Engineer: The target is YabP, a sporulation protein from Bacillota. The site spans several strands, their loops and a helical stretch near the C-terminus.

Target sequence: MENHYIQMENKKKITITEVTSVEGFDEETILANLADEGLVITGKNLHIEVLDLEDGKLVAEGEIEALTYTKKKAKTKFIDRFRK

Starting minibinder, 93 residues: MSKRALARLAQLPRMFRRVAEPPPDVRRRLAEQYADLLHRTIVRSKFKSKELKEKVKESYERFKRARSDEERLRRFLEFIDAIEELADYEYNN

This is the structural model for those sequences.
Amino acid sequence: MENHYIQMENKKKITITEVTSVEGFDEETILANLADEGLVITGKNLHIEVLDLEDGKLVAEGEIEALTYTKKKAKTKFIDRFRK
Amino acid sequence: MSKRALARLAQLPRMFRRVAEPPPDVRRRLAEQYADLLHRTIVRSKFKSKELKEKVKESYERFKRARSDEERLRRFLEFIDAIEELADYEYNN
Repeated sequence: MENHYIQMENKKKITITEVTSVEGFDEETILANLADEGLVITGKNLHIEVLDLEDGKLVAEGEIEALTYTKKKAKTKFIDRFRK
Repeated sequence: MSKRALARLAQLPRMFRRVAEPPPDVRRRLAEQYADLLHRTIVRSKFKSKELKEKVKESYERFKRARSDEERLRRFLEFIDAIEELADYEYNN
């Protein structure tokens, strides 16, 4: 396992390593999974530029407002957020 | 691709299949975003089976050309299935 790090530039670009999957995303939220936890990125006009599966690297751009590590072990509830 | 990377690839179809569950307007938006990300990821990656990689690319194009909500969902699920087939083949061969 390589080192996990997060690099953010000008609150507009974020690079995250050791990402194992993406649970879901839209323009306001990105739910990424790491080995044993989740990482929530919150903002506006978010989009994922790169998901490099070999390096476990995720690059996203937009207006980044928050980053939160979470417990994300169960099957995702992300899609349920969009039920009307 | 390495076995680790293939395992990462295989998890995405499992999670993204649930795009079928939201109402149609949300489903259209999410399916388009998710298919585009998967397509970019697959295209830039190297695989042993050129045939299965091409099948994924062809299914993506059919999804993009879909003209109704019913066809779009069907093509999205076919695209997801093609990715699972590719990932499974590459992991086991």

Analyst: The binder meets that site mainly through its first two helices. All structures and outcomes here are computed predictions, with nothing measured in the laboratory. Each step mutates the parent, meaning the best design so far.

Engineer: The first step is Y34M+T41M, in helix 2. Y34 lies against target G24 and F25 and hydrogen-bonds to the F25 backbone, while T41 touches target L53. What happens?

Analyst: Predicted affinity is much lower. M41 reaches target L51 and L53, but M34 only rests against target F25, and the binder shifts. Losing the hydrogen bond may matter, though neither mutation is isolated.

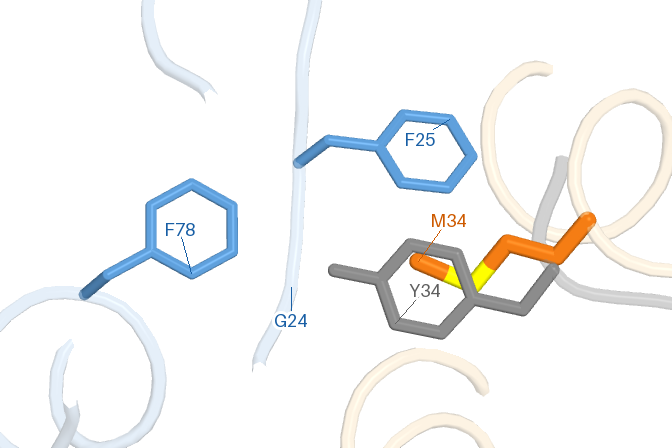
Y34M beside target G24, F25 and F78, with the old side chain gray, the new one orange and target residues blue. The close-ups each come from a single predicted structure, whose polar contacts are dashed; the text counts only contacts that most of the models share.

Engineer: What about M1V+R29H+L30I? M1 touches target L53. In helix 2, R29 forms a salt bridge with target E27, and L30 meets target F82.

Analyst: Together they are predicted to weaken binding greatly. V1 only grazes target E54, and neither H29 nor I30 holds a steady contact. Giving up both a charge pair and hydrophobic packing is the likely cost.

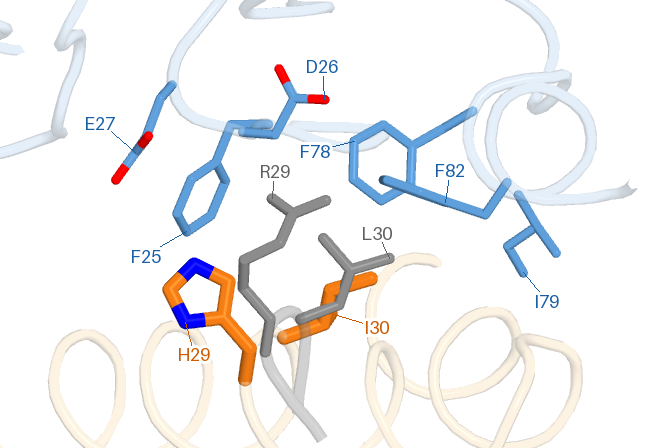
L30I and R29H near target F25, E27 and F82.

Engineer: Next is Q11Y+D25N+R29Y. Q11 in helix 1 touches target S21, D25 has no stable contact, and R29 pairs with target E27.

Analyst: This is far inferior by the score. Y11 adds a hydrogen bond to target E23, N25 stays unengaged, and Y29 lies against target E27. Binder positions 29 and 18 both lose salt bridges, which may outweigh the gain.

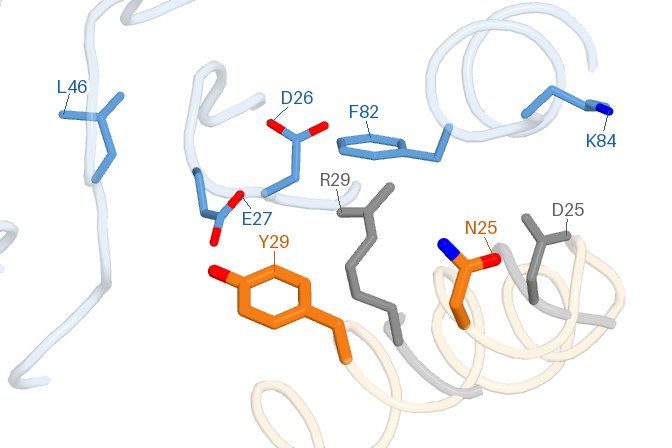
R29Y and D25N with target D26, E27 and F82.

Engineer: And T41V alone, where threonine sits against target L53?

Analyst: It is predicted to be helpful and is carried forward. V41 keeps that contact, and binder R4 gains a hydrogen bond to the target E54 backbone. Replacing a hydroxyl with a methyl probably suits the neighboring leucine while adding little bulk.

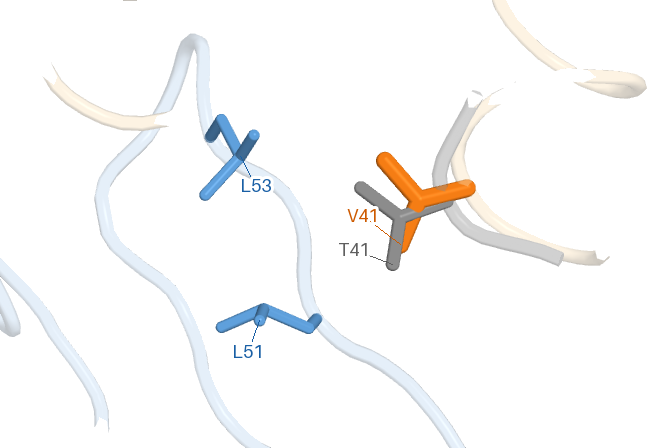
T41V beside target L51 and L53.

Engineer: How does P22F+E32R fare? P22, in the loop between the helices, only brushes target F82, and E32 has no steady partner on the target.

Analyst: Predicted affinity is higher, so both join the parent. F22 nestles against target I79 and F82, while R32 stays off the interface. Better coverage of the target's hydrophobic helix is a plausible reason, but the charge reversal could also contribute.

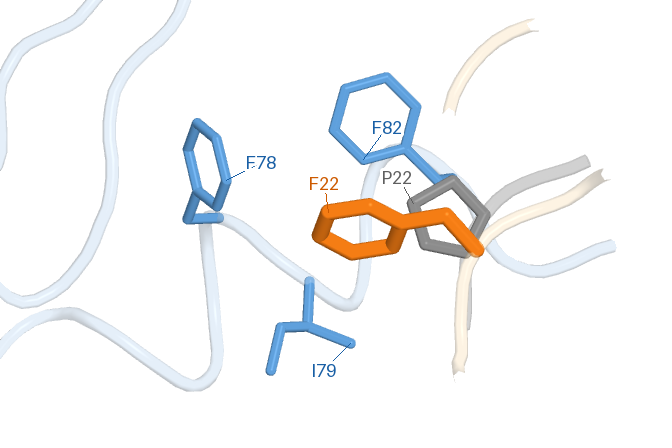
P22F with target F78, I79 and F82.

Engineer: Then R44K, in helix 2, where arginine skims target E49 and V50?

Analyst: It is predicted to be harmless but offers no gain, so the parent stays. K44 makes no lasting contact, suggesting that the arginine contributes little in this parent.

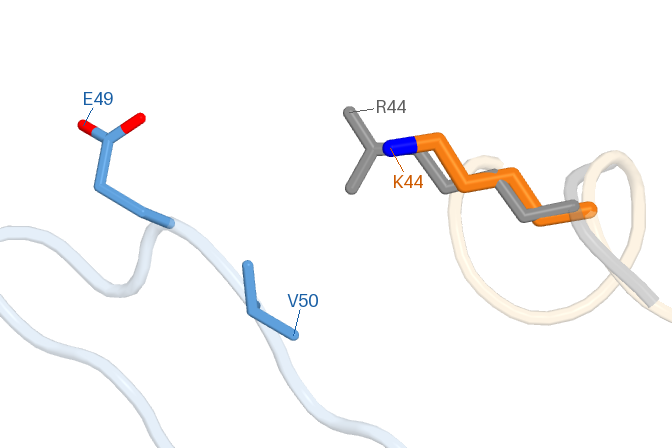
R44K near target E49 and V50.

Engineer: Consider F16K+Y34F. F16 in helix 1 covers target V22 and F25, and Y34 bonds to the target F25 backbone.

Analyst: The pair is predicted to be very harmful. K16 loses its hold on the target. F34 touches target G24, F25 and F78 but lacks the hydroxyl for the hydrogen bond. Either loss could be responsible.

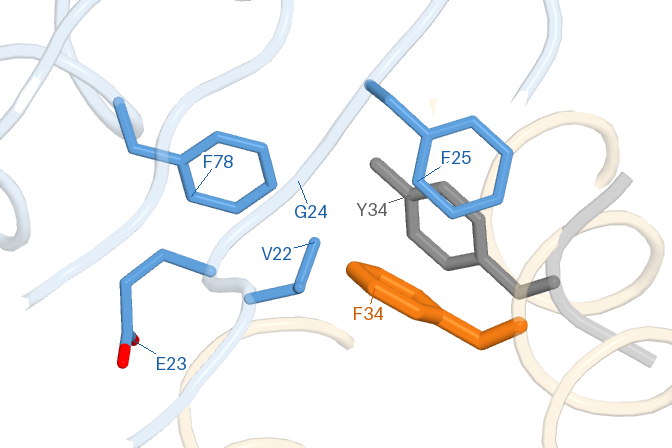
Y34F among target G24, F25 and F78.

Engineer: What of S2T+V26F+R29K? S2, near the N-terminus, hydrogen-bonds to target E54. V26 in helix 2 meets target F82, and R29 now just grazes target D26.

Analyst: That combination is inferior by the score. T2 keeps the hydrogen bonds and K29 forms a salt bridge with target E27, but F26 loses target F82. That makes V26F the likeliest cause, though this step cannot separate the three.

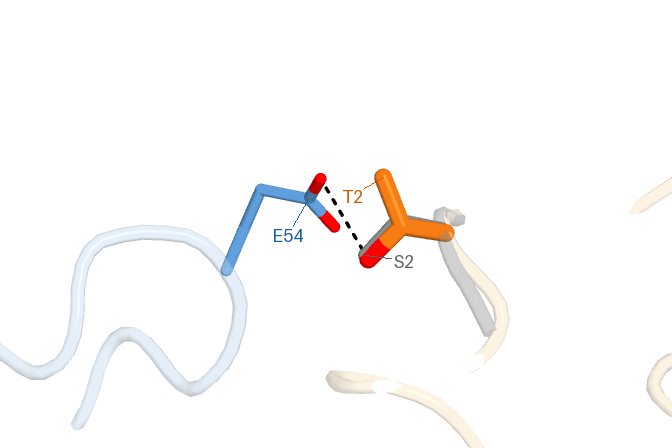
S2T beside target E54.

Engineer: Y34L on its own replaces the ring lying on target G24 and F25. What is the result?

Analyst: It is predicted to weaken binding sharply. L34 still touches target F25 but loses the backbone hydrogen bond and target G24. Hydrophobicity alone appears insufficient here.

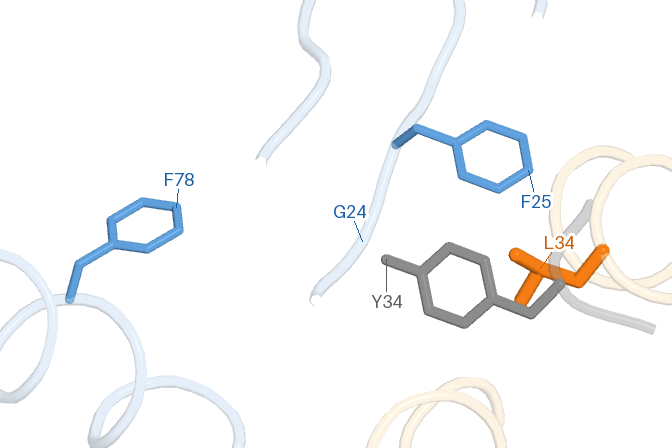
Y34L with target G24, F25 and F78.

Engineer: Now L9F+Y34H+R40I. L9 in helix 1 touches target L53, while Y34 and R40 bond to the backbones of target F25 and I48, respectively.

Analyst: Predicted affinity is about the same, and the parent is retained. F9 stays on target L53, and I40 gives up its hydrogen bond. H34 keeps the bond to target F25, so a polar ring may stand in for tyrosine, although the other mutations could mask a cost.

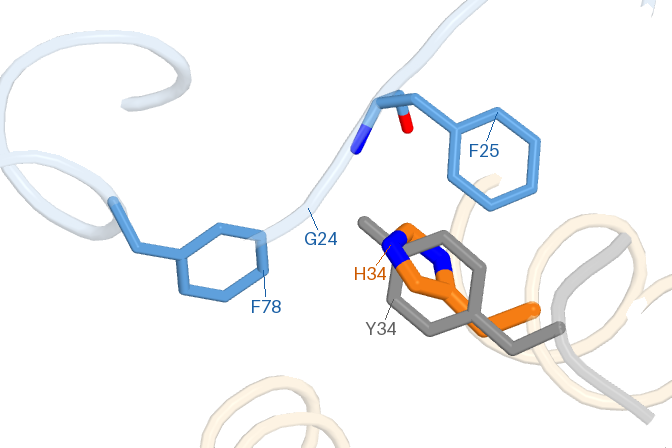
Y34H next to target G24, F25 and F78.

Engineer: What does V26R do to the valine's contact with target F82?

Analyst: The mutation is predicted to be neutral and is not kept. R26 still lies against target F82 and adds a hydrogen bond to its backbone, while binder F22 loses target I79. The gain and loss may cancel.

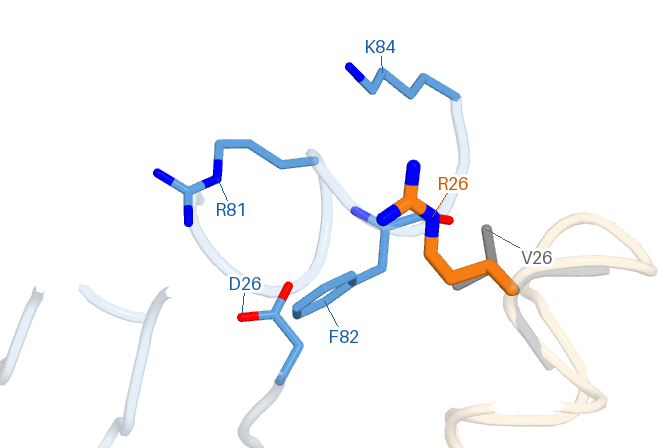
V26R near target R81, F82 and K84.

Engineer: And V26F alone, at that same contact with target F82?

Analyst: Predicted affinity is lower. F26 hardly reaches that target residue. A rigid, bulky ring seems to fit poorly where a small valine or flexible arginine can maintain contact.

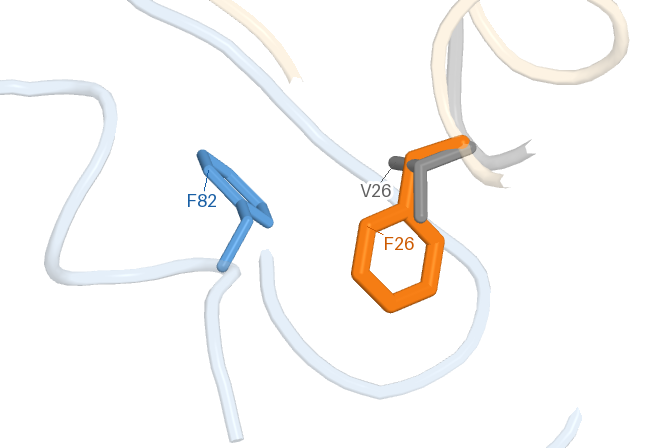
V26F beside target F82.

Engineer: Take L30I+Y34F. In this parent L30 rests on target D26, and Y34 has its usual bond to target F25.

Analyst: These are predicted to be harmful. I30 only brushes target F25 and D26, while F34 keeps the ring packing without the hydrogen bond. This fits a role for the hydroxyl, but L30I may share the blame.

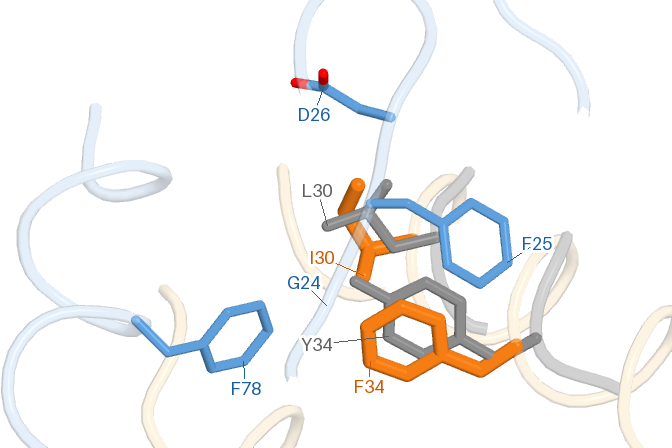
Y34F and L30I with target G24, F25, D26 and F78.

Engineer: How about F16D, where phenylalanine covers target V22 and F25?

Analyst: It is far inferior by the score. No reliable bound arrangement emerges, so there are no new contacts to interpret. Burying a carboxylate against those hydrophobic residues would probably be costly.

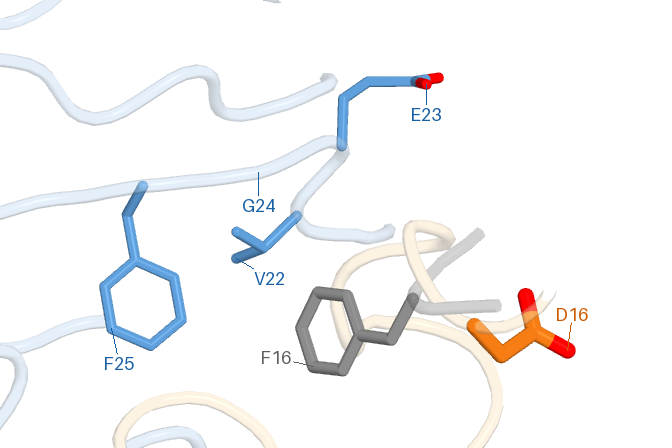
F16D laid onto the parent's pose, near target V22 and F25.

Engineer: S2Y changes the serine that hydrogen-bonds to target E54 through both backbone and side chain. How does it compare?

Analyst: It is predicted to weaken binding. Y2 loses both bonds and scarcely touches target E54. Threonine preserves them, so the geometry seems to need a small hydroxyl side chain.

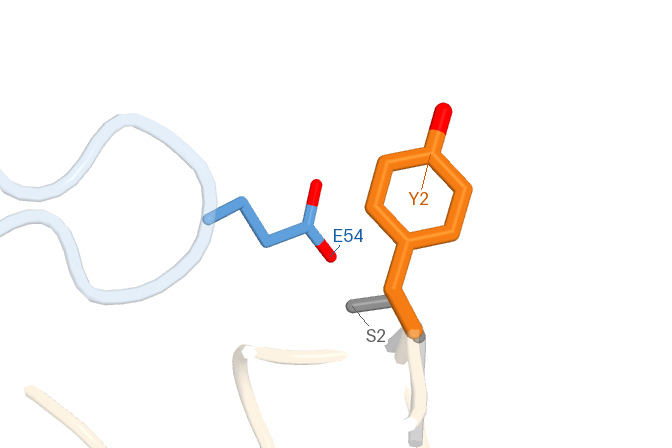
S2Y next to target E54.

Engineer: What about Y34N, replacing the tyrosine that covers target G24 and bonds to target F25?

Analyst: Predicted affinity is far lower. N34 touches target F25 but makes no hydrogen bond to it. Asparagine can donate such a bond, so the problem is probably reach and shape.

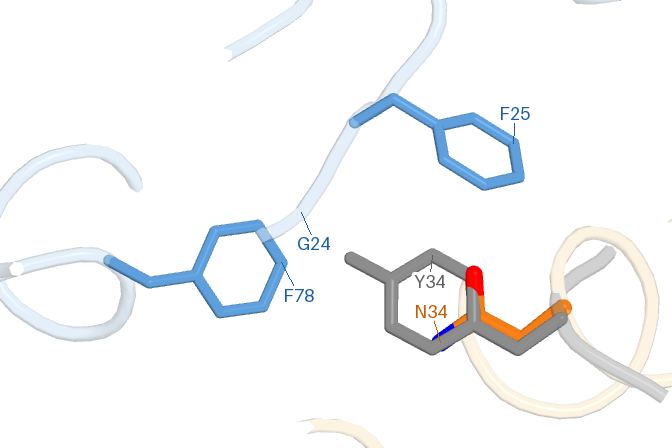
Y34N alongside target G24, F25 and F78.

Engineer: And L37P? This helix 2 leucine sits against target F25, I48 and L51.

Analyst: It is predicted to be severely harmful, and the binder cannot be placed with confidence. Proline lacks the backbone NH that a helix relies on, so it may distort helix 2 as well as remove packing.

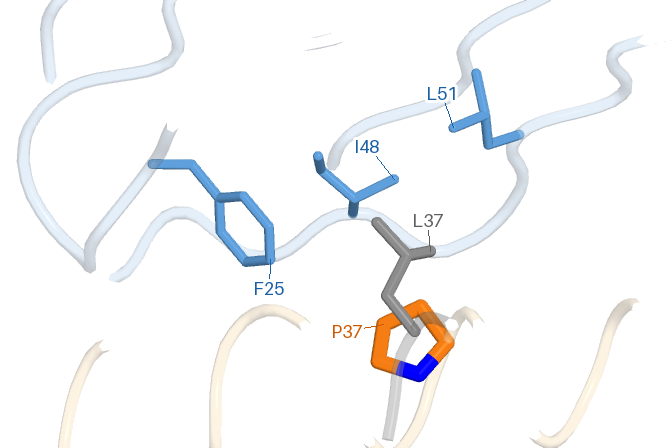
L37P laid onto the parent's pose, with target F25, I48 and L51.

Engineer: Next is P13A+M15R+L37V. In helix 1, P13 has no steady target contact and M15 touches target S21 and E23. L37 meets target F25, I48 and L51.

Analyst: The set is predicted to strengthen binding and becomes the parent. R15 hydrogen-bonds to target S21 and forms a salt bridge with target E23, despite nearby target K73 and K75. V37 keeps target F25 and I48, while binder V41 picks up target L51 and L53. A13 makes no contact but may steady the helix. No single mutation can take the credit.

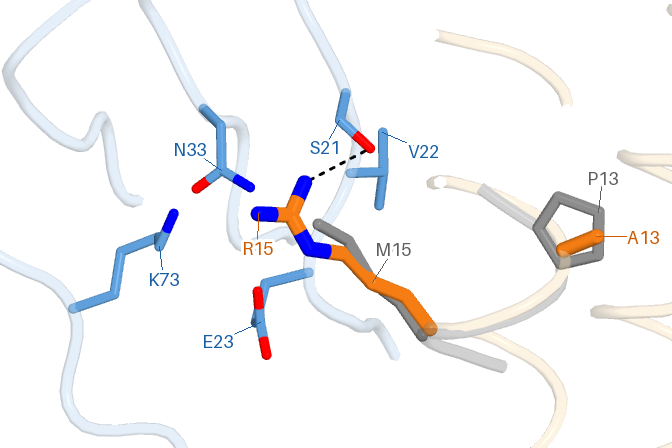
M15R and P13A near target S21, E23 and K73.

Engineer: Which design is best overall?

Analyst: The one carrying P13A+M15R+P22F+E32R+L37V+T41V. It is far superior to the start by the score, and its interface is predicted with confidence.

Final sequence: MSKRALARLAQLARRFRRVAEFPPDVRRRLARQYADVLHRVIVRSKFKSKELKEKVKESYERFKRARSDEERLRRFLEFIDAIEELADYEYNN

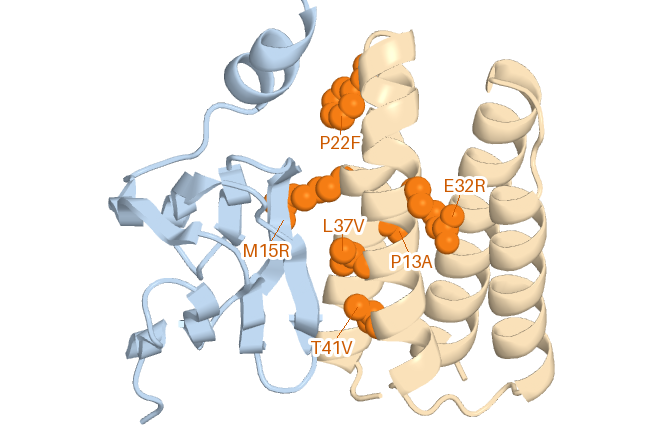
The final complex, with the target pale blue, the binder pale orange and side chains that differ from the start as orange spheres.

Engineer: So what does this target want from a binder?

Analyst: The predictions favor a hydrophobic center, with binder L9, L12, F16, V37 and V41 covering target V22, F25, I48, L51 and L53. At binder position 34 they favor a ring that can hydrogen-bond to the target F25 backbone: tyrosine, or possibly histidine.

Around that center, they favor a small hydroxyl residue at position 2 for target E54, and valine or arginine at 26 for target F82. Phenylalanine at 22 against the target's helix and arginine at 15 facing target E23 also look suitable, though each arrives with other mutations. They disfavor charge at 16, proline at 37, bulky aromatics at 2 or 26, and replacements at 34 that give up the backbone hydrogen bond.